Designing a minibinder against Imm1

The target was the immunity protein Imm1 from Amycolatopsis.

Target sequence: MLNAELFIDAAHEHRLRLLAERVVEQLRVAGFAVPATATEAGGVEVEVKKMRYAPGVFLHWYVHPSWIRQVVGHTIAGESDHPDTLRFGAVEAAMEEALVKVVQALGFTAHHHEYPDWSGWEVRDPAEEQETP

Starting binder sequence: SDKVTVVALFKDGSVKVERVEREKALERIKELFREHPGAHAFIKLYSSGRPKFVNLSEAFVDAVDRGDDGLEEAAAAAGVPLVVLNILRSR

Backbone model:
Amino acid sequence: MLNAELFIDAAHEHRLRLLAERVVEQLRVAGFAVPATATEAGGVEVEVKKMRYAPGVFLHWYVHPSWIRQVVGHTIAGESDHPDTLRFGAVEAAMEEALVKVVQALGFTAHHHEYPDWSGWEVRDPAEEQETP
Amino acid sequence: SDKVTVVALFKDGSVKVERVEREKALERIKELFREHPGAHAFIKLYSSGRPKFVNLSEAFVDAVDRGDDGLEEAAAAAGVPLVVLNILRSR
């Protein structure tokens, strides 16, 4: 199928999933919440992206949905500069920075990516730094 | 990215946050409106530590689904960034 041209091969995907498992384990030992569904519980998501143009293990931080309710309420009201929304953004930025610093301290490397709809951090294991296809 | 973050605010004040495949975002948002009258729907964008929740009216979503002319102009008038319009059209 043409989708095989869009995704990395199975061996590469497997290596990323093993890396993701190690990252999750070490973040939990370091005291981060890494729940099954971070968008429901808040906390860290460690995502395996398998698209050939941007594959990797990526970090996401989610605040609990209860805070998101207030922020989207401000959006509906046209109050994009509301102090609560600005504080929400500042907390997300601080937690992302902390997450990156912790994975670096645990011996991984972190690499920033910028996309039109998202920016964030890829994690790699330097012990596996034989960059390949 | 191959997924986007969809947020729904329901009439009872509860919120649902979902990671949805990019090409399925339009259909998921249509489903949310169909199943939850009066809901508000958003796509969350994240740029440089400043998250943005882009509100999507049911009328706008329906217009995208129909393939109406002038969607770029309609998006601009509704405060919908082009990147979000392109996500909705990416099926």

All structures and binding changes described here were predicted by computer, and none was measured.

The first candidate made the binder substitutions Arg19Glu, Phe42Tyr, Asn55Phe and Val83Ile, and its predicted affinity was much lower than the starting design's. Binder Arg19 had formed salt bridges with target Glu45 and Glu47, so a glutamate there was probably repelled. The new binder could not be placed reliably on the target, however, leaving each substitution's share unknown. The start remained the running best.

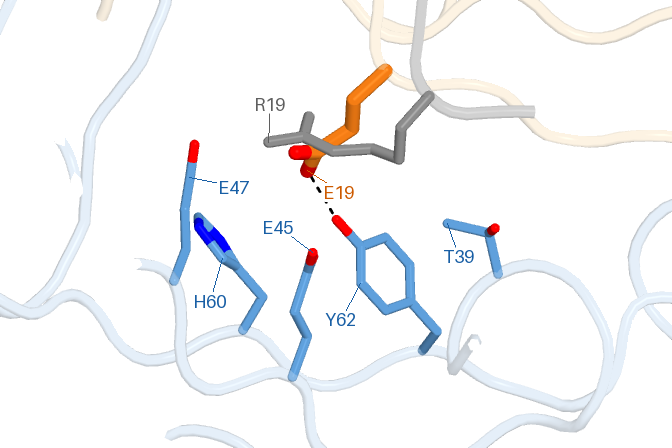
Arg19Glu is shown near target Glu45, Glu47 and Tyr62, with the old side chain gray, the new one orange and target residues blue. Only one of the repeated predictions is pictured each time, with dashes for its possible hydrogen bonds; only those that persist from model to model count as bonds in the text.

Ser1Trp, Val15Ala and Pro51Leu came next and were expected to hurt. The binder's terminal serine had hydrogen-bonded to target Lys49, whereas tryptophan found no lasting partner. Binder Ala15 still touched target Arg69, but Leu51, on strand 4, kept only Phe88 of proline's target neighbours, losing Gly89 and Glu92. The larger side chains apparently brought no better fit.

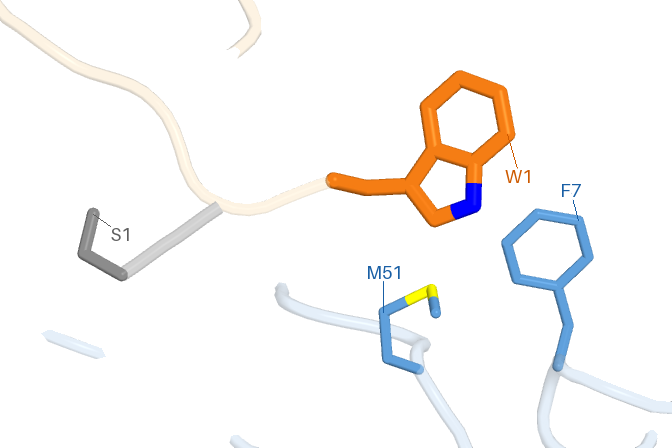
Ser1Trp is shown near target Phe7 and Met51, with the old binder laid onto the new pose.

With Tyr46Arg, Ser47Val and Val83Pro, predicted affinity was higher. On binder strand 3, Tyr46 had rested against target Trp118. Arginine instead formed salt bridges with target Glu92 and Glu96, while its backbone hydrogen-bonded to the backbone of target Asp117 and Ser119. Binder Val47 met target Asp117, and Pro83 kept valine's partners. Placing a positive charge on this acidic surface plausibly helped, though arginine was not tested alone. All three substitutions entered the running best.

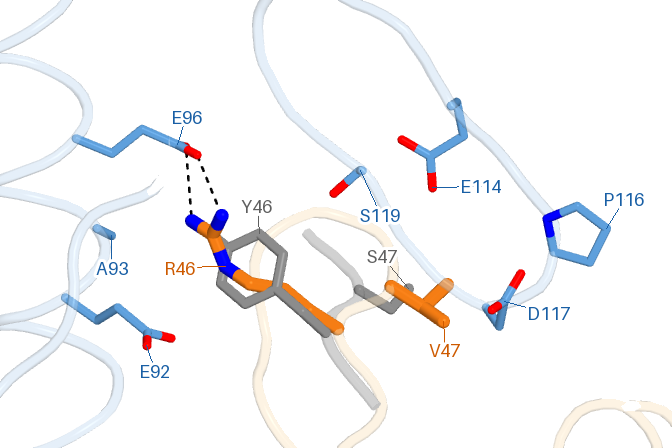
Tyr46Arg and Ser47Val are shown with target Glu92, Glu96, Asp117 and Ser119.

The pair Arg19Gln and Phe42Val lowered predicted affinity. On binder strand 2, glutamine preserved the hydrogen bond to target Tyr62 but, being neutral, could not keep the salt bridges to Glu45 and Glu47. On strand 3, Phe42 had covered Val72, Thr75 and Ile76 of a target helix, and the smaller valine missed Thr75. Either lost charge pairing or reduced burial could explain the decline.

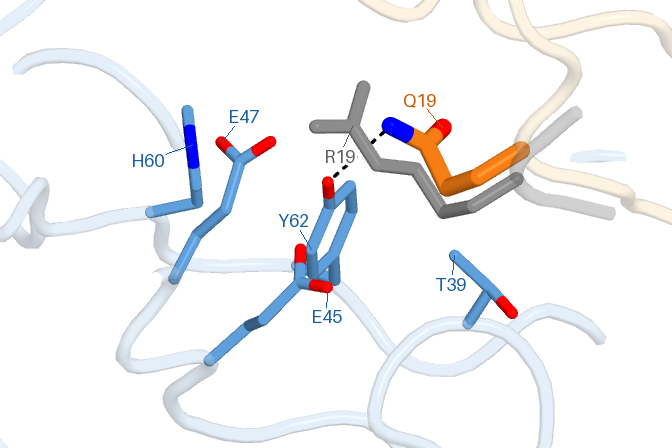
Arg19Gln is shown with target Thr39, Glu45, Glu47 and Tyr62.

A candidate combining Leu9Phe, Phe42Tyr and Gly49Ser was expected to hurt greatly. Binder Phe9 reached beyond target Val72 to Arg69 and Ile76, but Tyr42 lost target Thr75, and Ser49 lost the loop glycine's backbone hydrogen bond to target Ser119. Two rings may have crowded the same helical patch, or the loop may have needed glycine's flexibility.

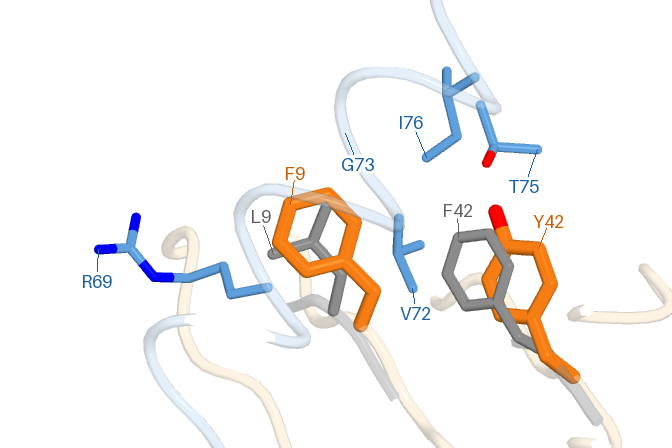
Leu9Phe and Phe42Tyr are shown with target Arg69, Val72, Thr75 and Ile76.

Asp2Lys, Val7Leu, Arg22His and Arg46Ile together gave much lower predicted affinity. Binder Ile46 retained neither arginine's salt bridges nor its backbone hydrogen bonds. Reversing the charge at binder position 2 removed a salt bridge to target Lys49, and His22, on helix 1, offered target Asp117 a hydrogen bond in place of a salt bridge. Binder Leu7 still met target Ile68, so lost charge pairing seemed the likelier cause.

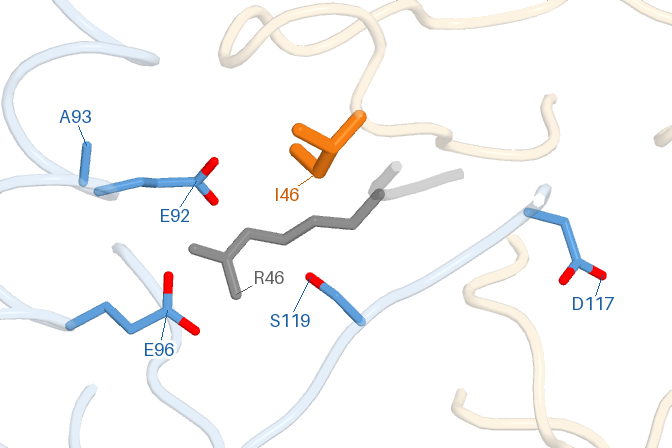
Arg46Ile is shown with target Glu92, Glu96, Asp117 and Ser119.

For Lys16Tyr, Arg22Ala, Phe42Met and Pro51Phe, predicted affinity was far lower. Binder Phe51 added contacts with target Val71 and Thr85, but nearby binder Phe53 lost target Phe88, suggesting competition for space. Binder Ala22 gave up the salt bridge to target Asp117, and Met42 no longer reached target Thr75. Position 16 had no stable partner before or after.

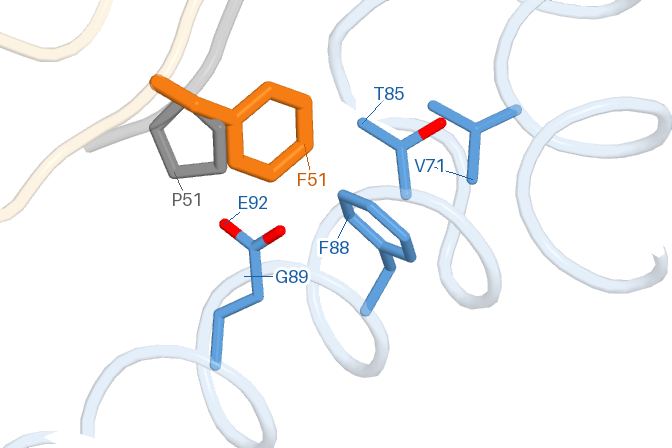
Pro51Phe is shown with target Val71, Thr85, Phe88 and Gly89.

Asp2His and Val15Ile were expected to help. In the binder's opening loop, histidine traded the salt bridge with target Lys49 for packing against Lys49 and Trp118 and a hydrogen bond to Asp117. On strand 2, the longer isoleucine kept target Ile68 and Arg69 and also reached Pro65. Both changes plausibly improved the fit, and both were carried into the running best.

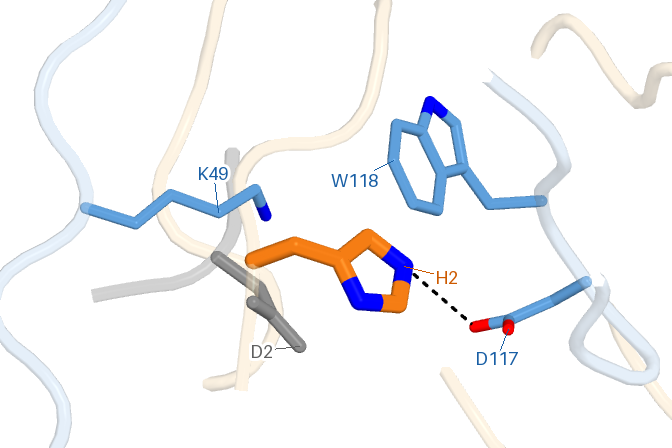
Asp2His is shown with target Lys49, Asp117 and Trp118.

Adding Lys3Ser, Lys30Arg, Pro51Lys and Leu82Glu raised predicted affinity. Binder Lys51 left proline's site on target Phe88 and Gly89 to form a salt bridge with Glu96, lie against Trp118 and hydrogen-bond to the Ser119 backbone. Lysine's long carbon chain and charged tip seemed well matched to that aromatic and acidic surface. Binder Ser3 gained a hydrogen bond to target Glu47, while positions 30 and 82 made no lasting contact. This candidate became the running best, with all four substitutions kept.

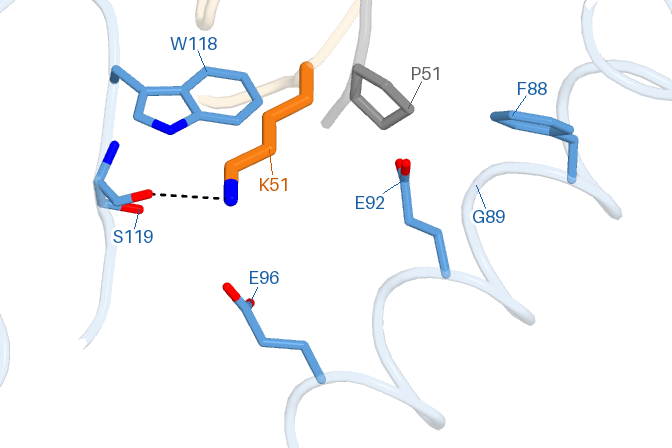
Pro51Lys is shown with target Phe88, Glu96, Trp118 and Ser119.

Gly13Gln, Val17Arg and Phe42Ser followed, and predicted affinity fell sharply. Binder Gln13 made a backbone hydrogen bond to target Arg69, and Arg17 added hydrogen bonds to the target backbone at Thr39 and Val63. Binder Ser42, however, only grazed target Val72, leaving the patch once covered by phenylalanine largely open. The new polar contacts probably could not repay that loss of hydrophobic burial.

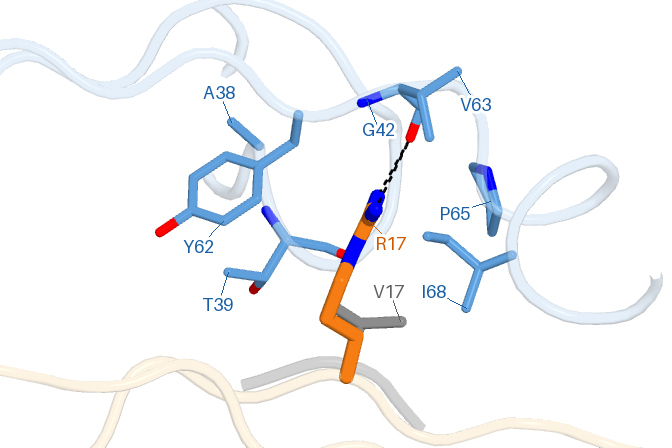
Val17Arg is shown with target Thr39, Tyr62, Val63 and Ile68.

The candidate carrying His2Gln and Phe42Lys was expected to hurt severely. Binder His2 had engaged target Tyr115, Asp117 and Trp118, and Phe42 had lain on the target helix. No trustworthy bound arrangement emerged, so the new contacts were unknown. Putting a charge against target Val72 and Ile76 was a plausible penalty, but losing histidine may also have mattered.

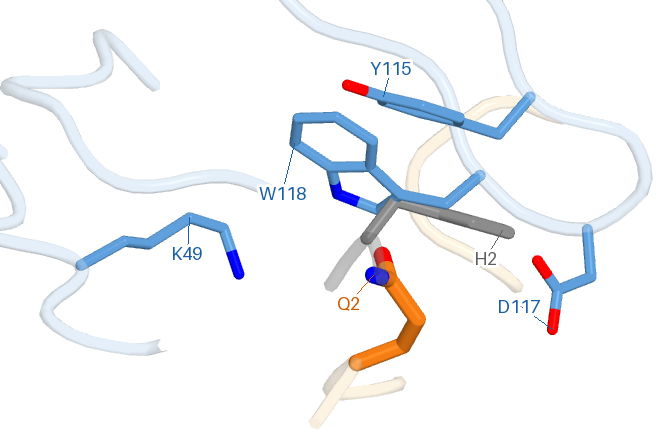
His2Gln is shown with target Tyr115, Asp117 and Trp118.

Leu9Gln and Arg22Lys left predicted affinity about the same, and the running best stood. On binder strand 1, leucine had leaned on target Arg69, which glutamine only brushed. Binder Lys22 preserved the salt bridge to target Asp117. This suggested that close packing at position 9 was dispensable and that either positive side chain could serve at 22.

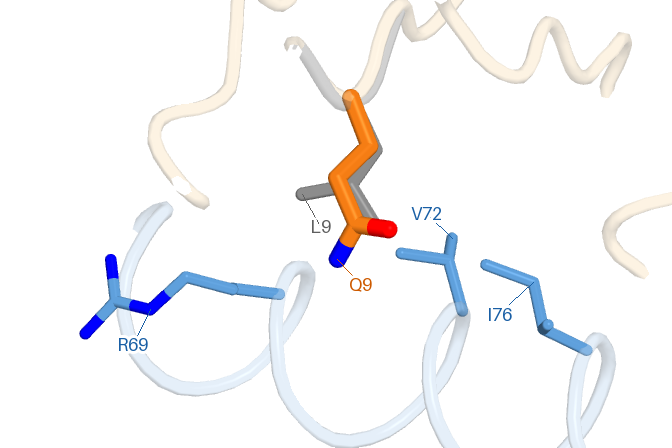
Leu9Gln is shown with target Arg69, Val72 and Ile76.

With Leu9Ile and Arg46Lys, predicted affinity was essentially unchanged, and neither substitution was kept. In the running best, binder Arg46 now paired with target Glu114. Lysine retained that salt bridge, the packing against target Trp118 and the backbone bond to Asp117, which probably explained the tolerance. Binder position 9 shifted from target Arg69 to Val72. Binder Phe42 also lost target Thr75, so that contact alone was unlikely to explain the earlier declines.

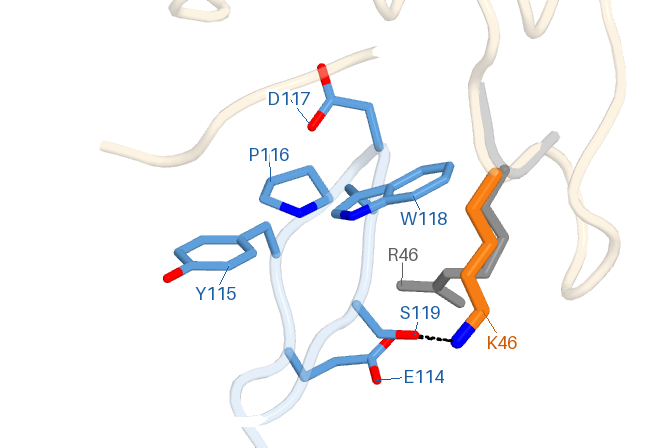
Arg46Lys is shown with target Glu114, Asp117, Trp118 and Ser119.

Leu9Asp, Arg19Tyr, Phe42Val and Leu45Ala produced a much lower predicted affinity. They removed the binder's positive charge beside target Glu45 and Glu47, shrank the side chains facing target Val72 and Asp117, and put an acid near the hydrophobic helical patch. Any of these could have contributed, but the modelled complex was too uncertain to show how.

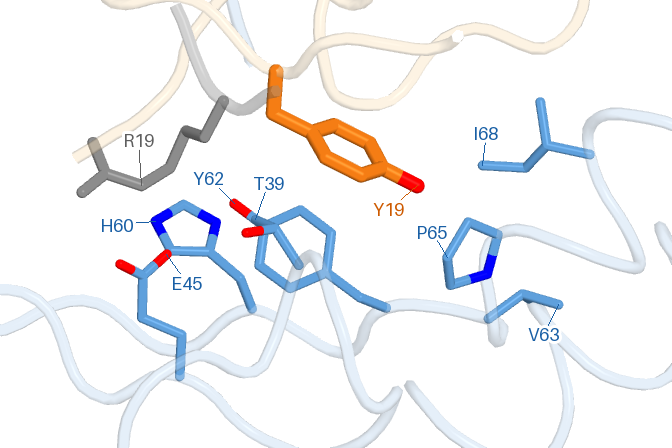
Arg19Tyr is shown with target Thr39, Glu45, His60 and Tyr62.

The combination of Leu9Met, Glu18Asn, Lys44Ala and Arg46Tyr was expected to hurt. Binder Ala44 lost lysine's salt bridge to target Glu92 and its packing against Trp118. Binder Tyr46 still touched target Trp118 but lacked arginine's salt bridge and hydrogen bonds, while little changed at positions 9 and 18. The binder shifted, and its Lys51 switched from target Glu96 to Glu92. Stripping positive charge from strand 3 was the most likely cause.

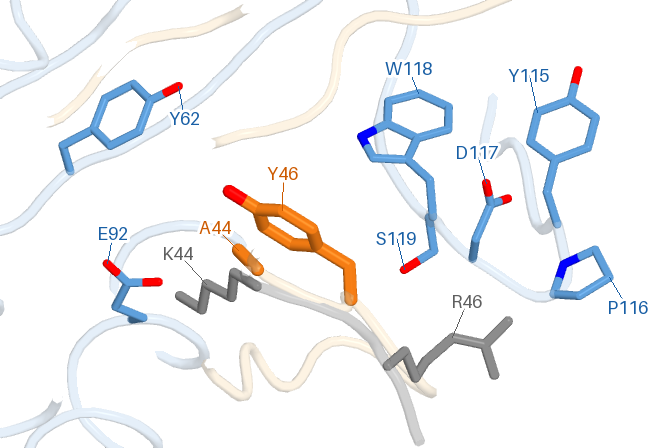
Arg46Tyr and Lys44Ala are shown with target Glu92, Tyr115, Asp117 and Trp118.

Glu21Tyr, Phe42Asn, Leu45Val and Asn55Gly left predicted affinity far lower. Binder Tyr21 gained packing against target Met51, and Val45 still met target Asp117. The small, polar Asn42 kept only target Val72, however, and Gly55 lost a glancing contact with target Thr75 and Ile76. Uncovering the helix again offered a reasonable explanation.

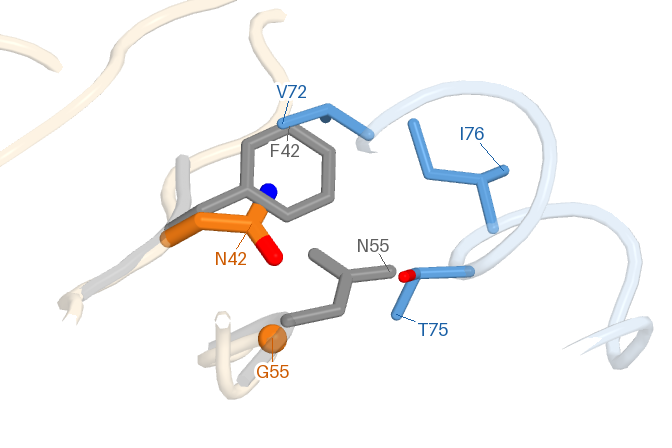
Phe42Asn and Asn55Gly are shown with target Val72, Thr75 and Ile76.

The best design overall was the ninth candidate, with a confidently modelled interface and much higher predicted affinity than the start. It carried Asp2His, Lys3Ser, Val15Ile, Lys30Arg, Tyr46Arg, Ser47Val, Pro51Lys, Leu82Glu and Val83Pro.

Final binder sequence: SHSVTVVALFKDGSIKVERVEREKALERIRELFREHPGAHAFIKLRVSGRKKFVNLSEAFVDAVDRGDDGLEEAAAAAGVPEPVLNILRSR

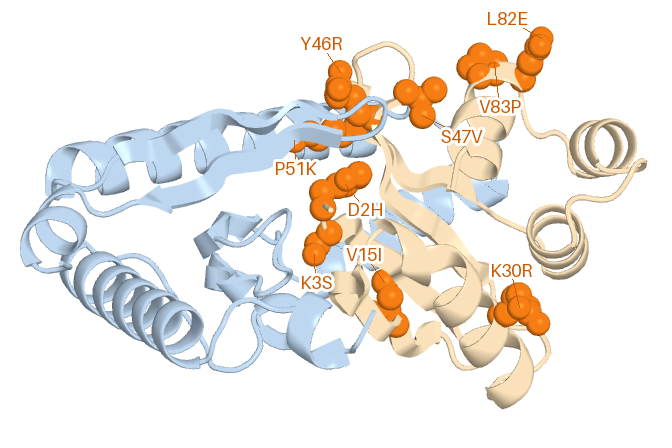
The whole final complex is shown with the target pale blue, the binder pale orange and side chains that differ from the start as orange spheres.

The predictions favored a binder that combined hydrophobic cover with well-placed positive charge. Binder Phe42 covered target Val72, Thr75 and Ile76, while Phe53, Val7, Ile15 and Val17 gathered around target Ile68. Every candidate that replaced Phe42, even with tyrosine, had lower predicted affinity, although each also carried other substitutions.

For the target's acidic surfaces, the predictions favored binder Arg19 against Glu45 and Glu47, Lys44 against Glu92, and Lys51 against Glu96. Arginine or lysine served at binder positions 22 and 46, facing target Asp117 and Glu114 respectively. Binder His2 and Ser3 added hydrogen bonds, and position 9 tolerated glutamine or isoleucine. Judging from these grouped substitutions, the changes to avoid were a smaller or more polar residue at 42, loss of positive charge at 19, 22, 44 or 46, and a bulky hydrophobic side chain at 51.